Designing a nanobody against a DUF6894 domain

The target is a DUF6894 domain-containing protein from Alphaproteobacteria.

Target sequence: MPYYSFDLVVGEEFKNQGGIILEDIEVASDRADQLACELSQVKPELQQRGCAVRVTDRDQNEVYRTPLDPVPAWQR

Starting nanobody, numbered sequentially along the chain: QVQLVESGGGLVQAGGSLRLSCAASGFTSPIYGAYWYRQAPGKEREWVAAIRWSNGRTEYADSVKGRFTISRDNAKNTVYLQMNSLKPEDTAVYYCYVVSGGDYWGQGTQVTVSA

The predicted pose of the binder on its target:
Amino acid sequence: MPYYSFDLVVGEEFKNQGGIILEDIEVASDRADQLACELSQVKPELQQRGCAVRVTDRDQNEVYRTPLDPVPAWQR
Amino acid sequence: QVQLVESGGGLVQAGGSLRLSCAASGFTSPIYGAYWYRQAPGKEREWVAAIRWSNGRTEYADSVKGRFTISRDNAKNTVYLQMNSLKPEDTAVYYCYVVSGGDYWGQGTQVTVSA
Repeated sequence: MPYYSFDLVVGEEFKNQGGIILEDIEVASDRADQLACELSQVKPELQQRGCAVRVTDRDQNEVYRTPLDPVPAWQR
Repeated sequence: QVQLVESGGGLVQAGGSLRLSCAASGFTSPIYGAYWYRQAPGKEREWVAAIRWSNGRTEYADSVKGRFTISRDNAKNTVYLQMNSLKPEDTAVYYCYVVSGGDYWGQGTQVTVSA
């Protein structure tokens, strides 16, 4: 199963949030959406600053990105 | 230069239909998802529909389920909102919102539904 890494994007900075082996990109995308929602609630100062959560694969290619504001519709 | 161009808005009688388009150009990163939002005068902007680019999964606000359909055309990098059974309450400026290597908003297109 593929490895995915998650970063909080603040301006041009990337703040690693950890990585995990997940079944596929759809599961990783759902995880990223949930993380963005949680960060938006726990750290409201990040709202309206263009922050995002990004997902990279094992080769460090960006395969998904979701903003903290507006909160993603896919939240489970 | 990233551009989102919305079109298809207008005036329609209640019960009618409109199809909104949002043509995306100038993206250097993959598109991850697209959304439609709307804002009526004196109200906050609200989410309407979303589509995930990788697999075409859709989600809808309860107020539009069964009446609106979001879709996409990968070849044209275009997002659509088919709006059926329109109600006066659907009157708003509709905004296209696209997530890629950044997040991008269209300029909005007015939809007016008369009784």

All structures and binding effects here are computer predictions, not laboratory measurements.

Step 1. We begin with Y35F in the binder's CDR1, where Tyr35 only grazes the target's Pro72, Ala73 and Trp74. The edit is predicted to weaken binding, and the start remains our baseline. The model cannot place this variant reliably, and such slight contacts do not explain why.

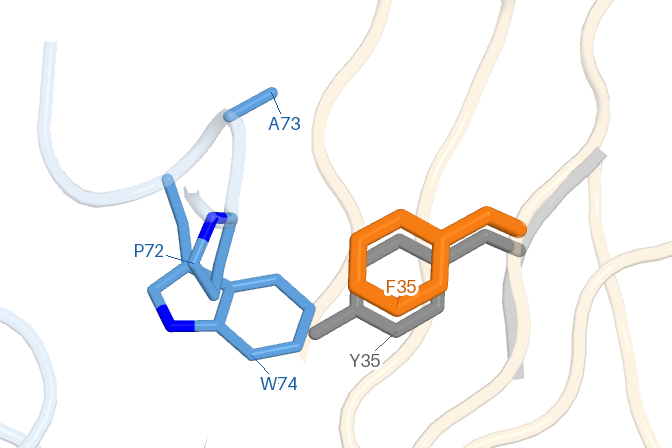
Y35F near the target's Pro72, Ala73 and Trp74, with the old side chain gray, the new one orange and target residues blue. The close-ups each come from a single predicted structure, whose polar contacts are dashed; a bond that most other predictions lack is treated as absent in the text.

Step 2. Next comes Y32I/Y97V/S100D. The binder's Tyr32, in CDR1, hydrogen-bonds to the target's Glu62 and lies along Glu62 through Arg65. In CDR3, Tyr97 rests on the target's Pro67 and Pro70, while Ser100 brushes Glu62 and Arg65. The predicted effect is strongly negative, so the baseline stays. No dependable pose emerges, perhaps because smaller side chains cannot replace the broad aromatic rings.

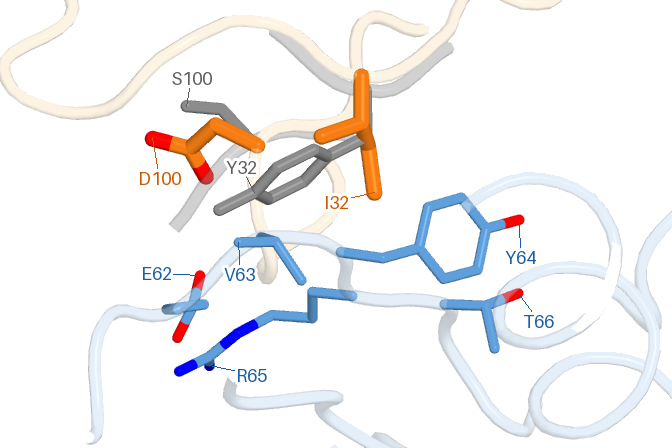
Y32I and S100D overlaid on the baseline pose, beside target residues Glu62 through Thr66.

Step 3. G33L adds a side chain in CDR1, where glycine has no stable target contact. This is predicted to strengthen binding, and it becomes the baseline. Leu33 settles against the target's Tyr64, Thr66 and Trp74, probably filling a hydrophobic gap, although the binder's Trp105 loses touch with Pro70.

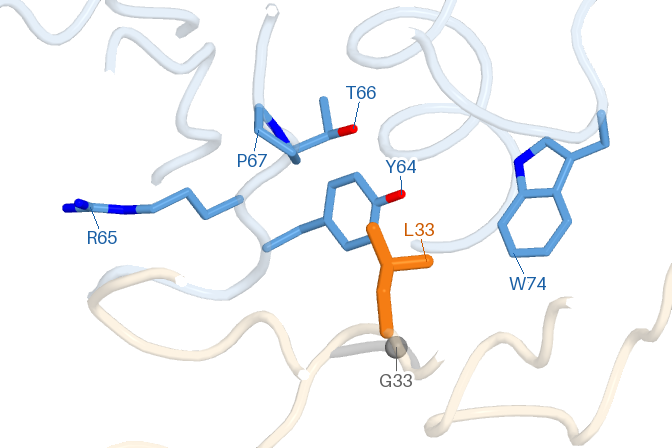
G33L among the target's Tyr64, Thr66 and Trp74.

Step 4. Now consider R52L/R57K/G101F. In CDR2, Arg52 forms salt bridges with Glu26, Asp30 and Asp33 on the target's helix, and Arg57 with Asp30; both also touch Trp74. Gly101, in CDR3, hydrogen-bonds through its backbone to the target's Arg65. The variant is far less likely to bind, by the model, and we discard it. Its placement is uncertain. Removing a positive charge from this acidic patch is one plausible cause.

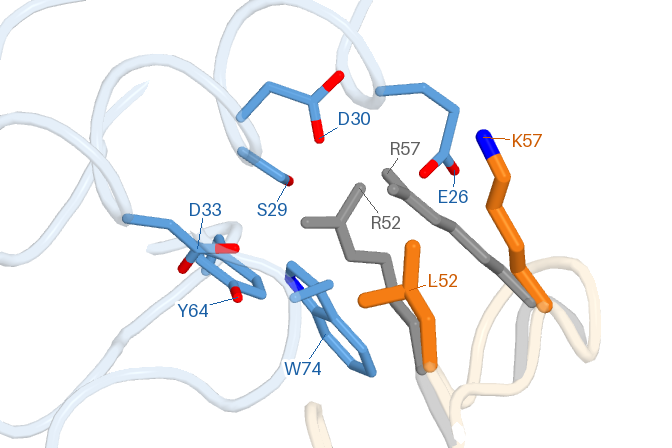
R52L and R57K overlaid on the baseline pose, near the target's Glu26, Asp30, Asp33 and Trp74.

Step 5. V99Q replaces a CDR3 valine that leans on the target's Pro67. Predicted binding is essentially unchanged, and the baseline holds. Gln99 lies against the target's Arg65 instead. The binder's Trp47 picks up Pro72 while Leu33 loses Trp74, which looks like an even trade.

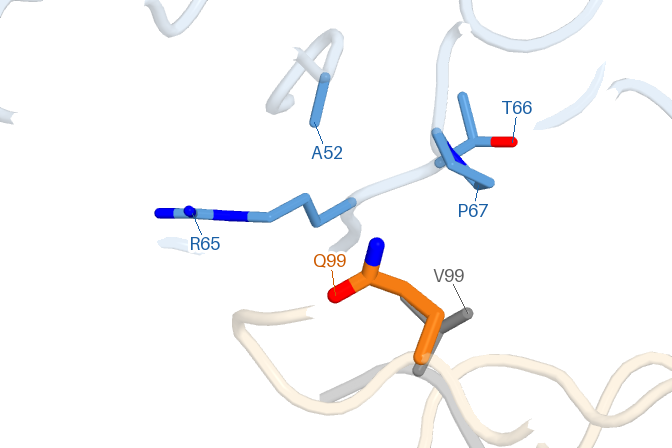
V99Q beside the target's Arg65 and Pro67.

Step 6. E59F changes a CDR2 glutamate lying against the target's Trp74. The predicted effect is neutral, so we leave it aside. Phe59 keeps that contact, the binder's Tyr35 and Trp47 join it, and Arg57 pairs with the target's Glu26. But Arg52 leaves Trp74, and Ser54 and Asn55 give up contacts with Glu26, possibly cancelling the gains.

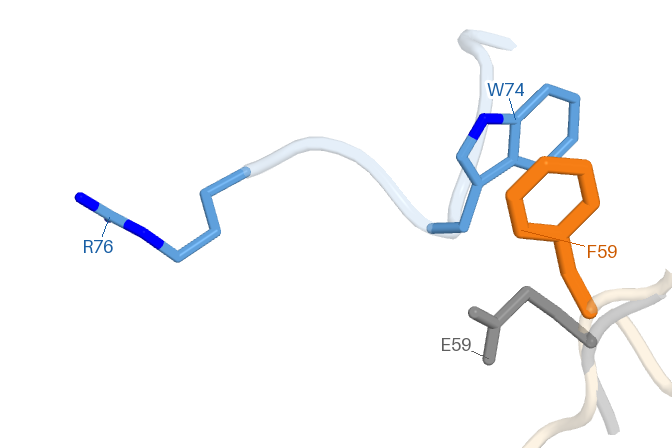
E59F beside the target's Trp74 and Arg76.

Step 7. R52Y/Y97R/G101D alters the binder's arginine at the acidic helix, its tyrosine on the prolines and its glycine bonded to Arg65. The model predicts sharply diminished binding, and we keep the baseline. There is no credible pose. Lost charge pairing and lost ring packing could both contribute.

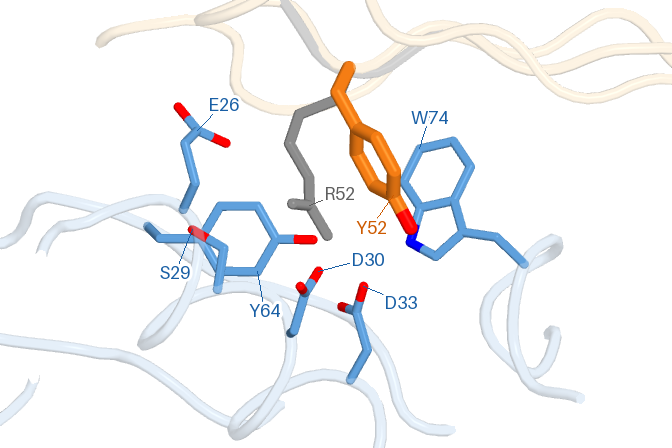
R52Y overlaid on the baseline pose, facing the target's Glu26, Asp30 and Asp33.

Step 8. Y32V changes only the binder's tyrosine along the target's Glu62 through Arg65. It is predicted to weaken binding greatly and is dropped. The model finds no settled arrangement. Valine presumably can neither cover this stretch nor hydrogen-bond to Glu62, and this time the loss belongs to one position.

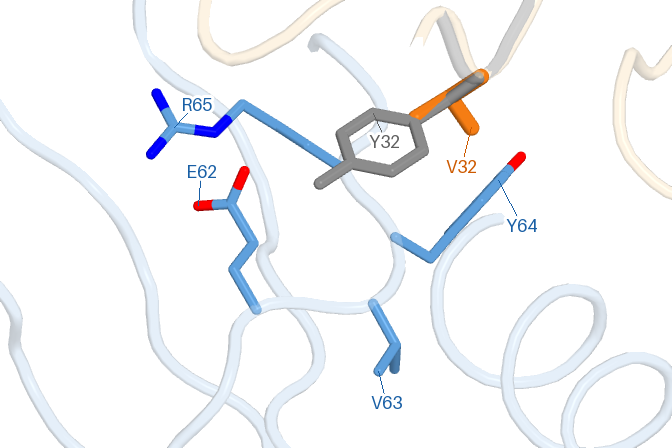
Y32V overlaid on the baseline pose, along target residues Glu62 through Arg65.

Step 9. R52K/E59F/V99Q revisits the binder's Arg52 at the acidic helix, Glu59 on Trp74 and Val99 on Pro67. The combination is predicted to boost binding and becomes the baseline. Lys52 keeps salt bridges to the target's Asp30 and Asp33 and hydrogen-bonds to Ser29. Phe59 covers Trp74, which Arg57 leaves, and Gln99 spans Arg65 and Pro67. The binder's Tyr35 now touches Pro70 and Trp74 and hydrogen-bonds to the Pro70 backbone. Since E59F and V99Q were each neutral, either lysine fits better or the edits cooperate.

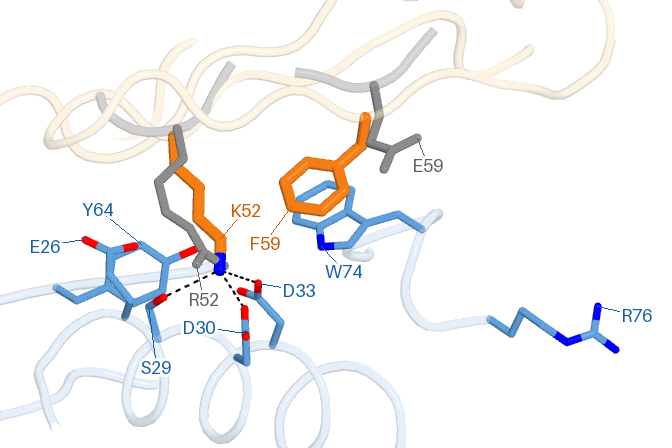
R52K and E59F with the target's Ser29, Asp30, Asp33 and Trp74.

Step 10. In Y35H/F59L/Y97S, the binder gives up Tyr35 on Pro70 and Trp74, Phe59 on Trp74, and Tyr97 on Pro67 and Pro70. The predicted effect is heavily negative, and the baseline stands. The nanobody shifts: His35 moves onto the prolines, Leu59 still meets Trp74, Ser97 has no lasting contact, and Trp47 slides from Ala73 and Trp74 to Pro70. Shrinking these rings together probably removes support for the original fit.

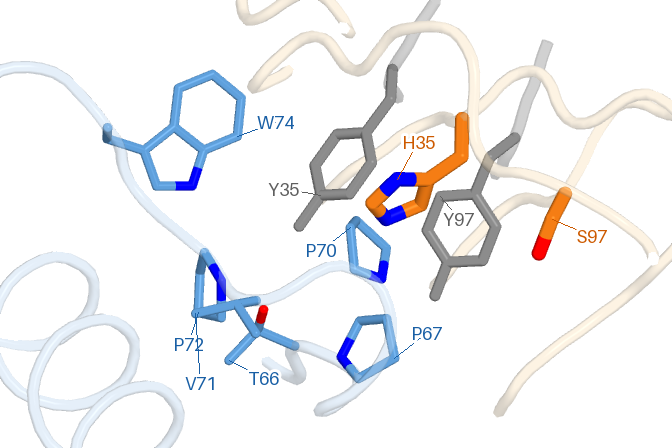
Y35H and Y97S near the target's Pro67, Pro70 and Trp74.

Step 11. L33F/A50N/F59Y changes binder residues that all touch the target's Trp74, with Leu33 also touching Thr66. By the model, this variant is much less likely to bind, so we pass over it. It cannot be placed with confidence. Extra bulk and polarity may disturb the snug hydrophobic packing around the tryptophan.

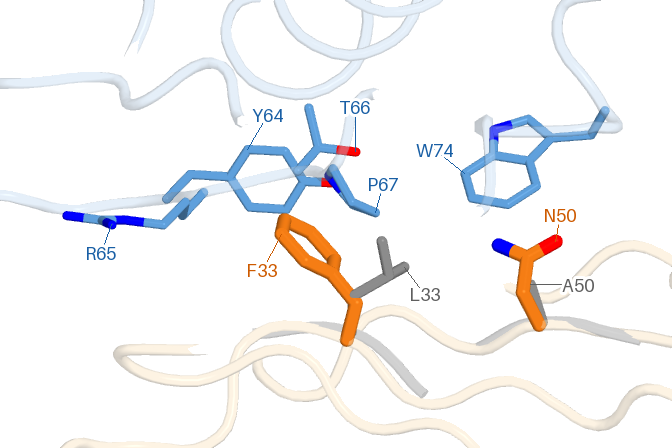
L33F and A50N overlaid on the baseline pose, near the target's Tyr64, Thr66 and Trp74.

Step 12. K52N replaces the binder's lysine that engages Ser29, Asp30 and Asp33. Binding is predicted to weaken severely, and lysine stays. No reliable pose is found. Asparagine is short and neutral, so the acidic helix seems to need a long, positive side chain, consistent with the leucine and tyrosine variants.

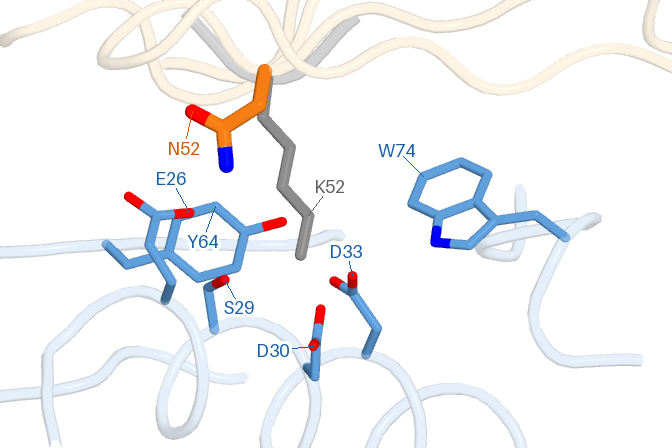
K52N overlaid on the baseline pose, facing the target's Ser29, Asp30 and Asp33.

Step 13. Take L33R/N55Y/G101S. The binder's Leu33 touches Thr66 and Trp74, Asn55 in CDR2 hydrogen-bonds to Glu26, and Gly101 bonds to Arg65. The set is predicted to diminish binding substantially and is not kept. Yet Arg33 forms a salt bridge with the target's Asp33 and hydrogen bonds to Tyr64, Thr66 and the Arg65 backbone, while Tyr55 bonds to Asp24. Ser101, however, loses the backbone bond, and the binder's Tyr35 and Tyr37 release Pro70. The new polar contacts may not repay those losses and the cost of burying a charge.

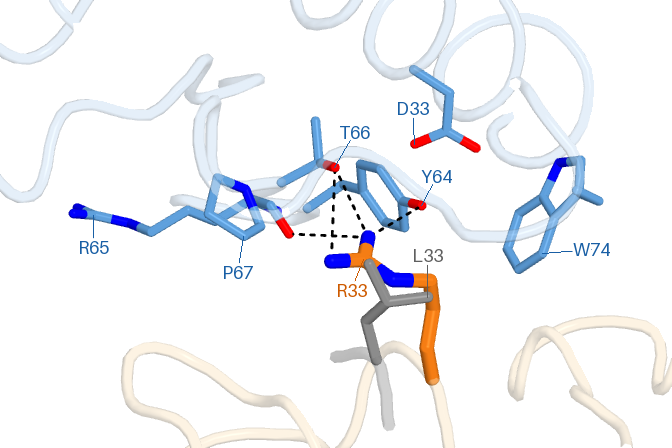
L33R among the target's Asp33, Tyr64, Arg65, Thr66 and Trp74.

Step 14. L33W/F59L/D103V changes the binder's Leu33 and Phe59, both on Trp74, and Asp103 in CDR3, which skims the target's Gly50, Pro67 and Asp69. The predicted effect is large and negative, leaving the baseline in place. The model offers no trustworthy pose. Tryptophan may be too bulky for the space leucine fills, though the other edits could share responsibility.

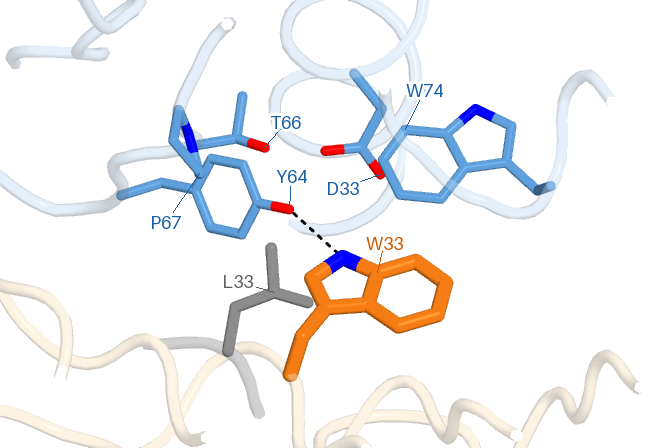
L33W overlaid on the baseline pose, near the target's Tyr64, Thr66 and Trp74.

Step 15. Y35M/S54Y/D103Q replaces the binder's Tyr35 on Pro70 and Trp74, Ser54 in CDR2, which hydrogen-bonds to Glu26, and the lightly engaged Asp103. This variant is more likely to bind, by the model, and becomes the baseline. Met35 touches Trp74, Tyr54 rests on the target's Ile25, and Gln103 hydrogen-bonds to the backbone of Gly50 and Cys51. The binder's Lys52 gains Tyr64, while Asn55 lets go of Glu26. Hydrophobic packing and new backbone bonds plausibly outweigh the lost bonds, but we cannot credit any single edit.

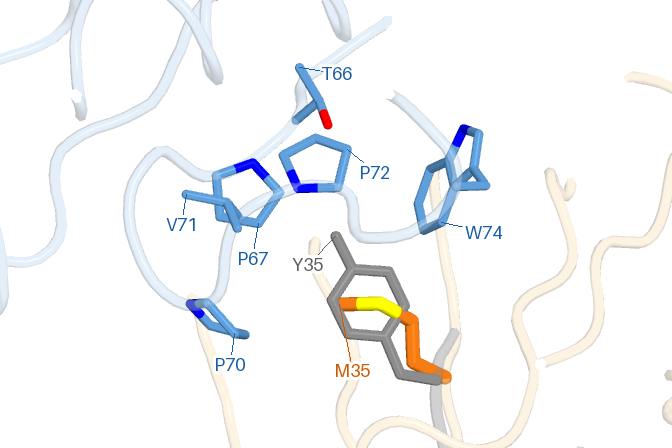
Y35M near the target's Pro70 and Trp74.

Step 16. Y32R/Y54H/Y97G replaces the binder's tyrosines on Glu62 through Arg65, on Ile25, and on Pro67 and Pro70. The model predicts much weaker binding, and the baseline is retained. No convincing pose appears. Arginine could in principle pair with Glu62, but that apparently cannot make up for the lost tyrosine packing.

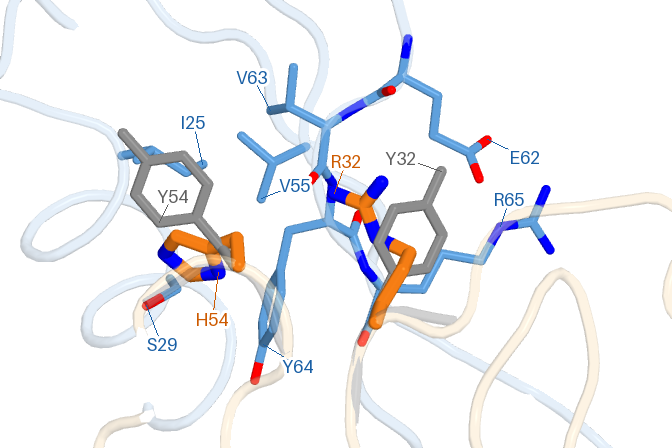
Y32R and Y54H overlaid on the baseline pose, near the target's Ile25 and Glu62 through Arg65.

The best design comes from step 15 and carries G33L/Y35M/R52K/S54Y/E59F/V99Q/D103Q. It has a confidently modelled interface and is predicted to bind far more strongly than the start.

Final sequence: QVQLVESGGGLVQAGGSLRLSCAASGFTSPIYLAMWYRQAPGKEREWVAAIKWYNGRTFYADSVKGRFTISRDNAKNTVYLQMNSLKPEDTAVYYCYVQSGGQYWGQGTQVTVSA

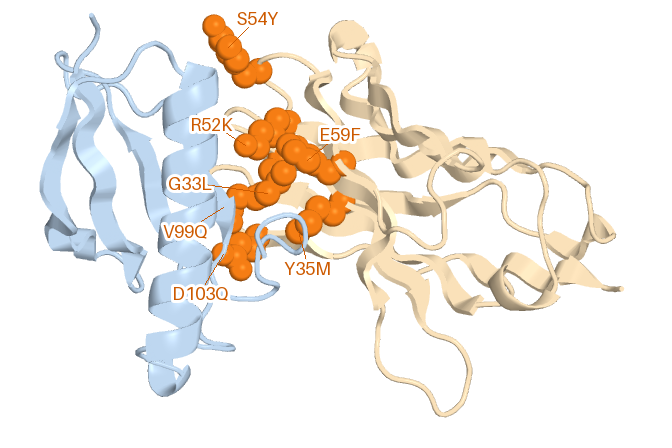
The final complex, with the target pale blue, the binder pale orange and side chains that differ from the start as orange spheres.

So what does this target want? The predictions favor a tyrosine at binder position 32, along the target's Glu62 through Arg65, and a long, positive side chain at 52, facing Asp30 and Asp33, with Arg57 nearby. Around the target's Trp74, they favor hydrophobic packing, led by a medium-sized leucine at 33 and joined by Met35, Trp47, Ala50 and Phe59. The target's prolines are covered by aromatic rings: Tyr97 on Pro67 and Pro70, and the framework's Tyr37 and Trp105 on Pro70. Tyr54 on Ile25, Gln99 on Arg65 and Gln103 at the Gly50 backbone are favored as parts of combinations.

The clearest things to avoid, by the model, are a small aliphatic residue at 32, a neutral one at 52 and phenylalanine at 35. Aromatic or charged residues at 33 and replacements for Tyr97 or Gly101 also look unfavorable, although those were tried only alongside other edits.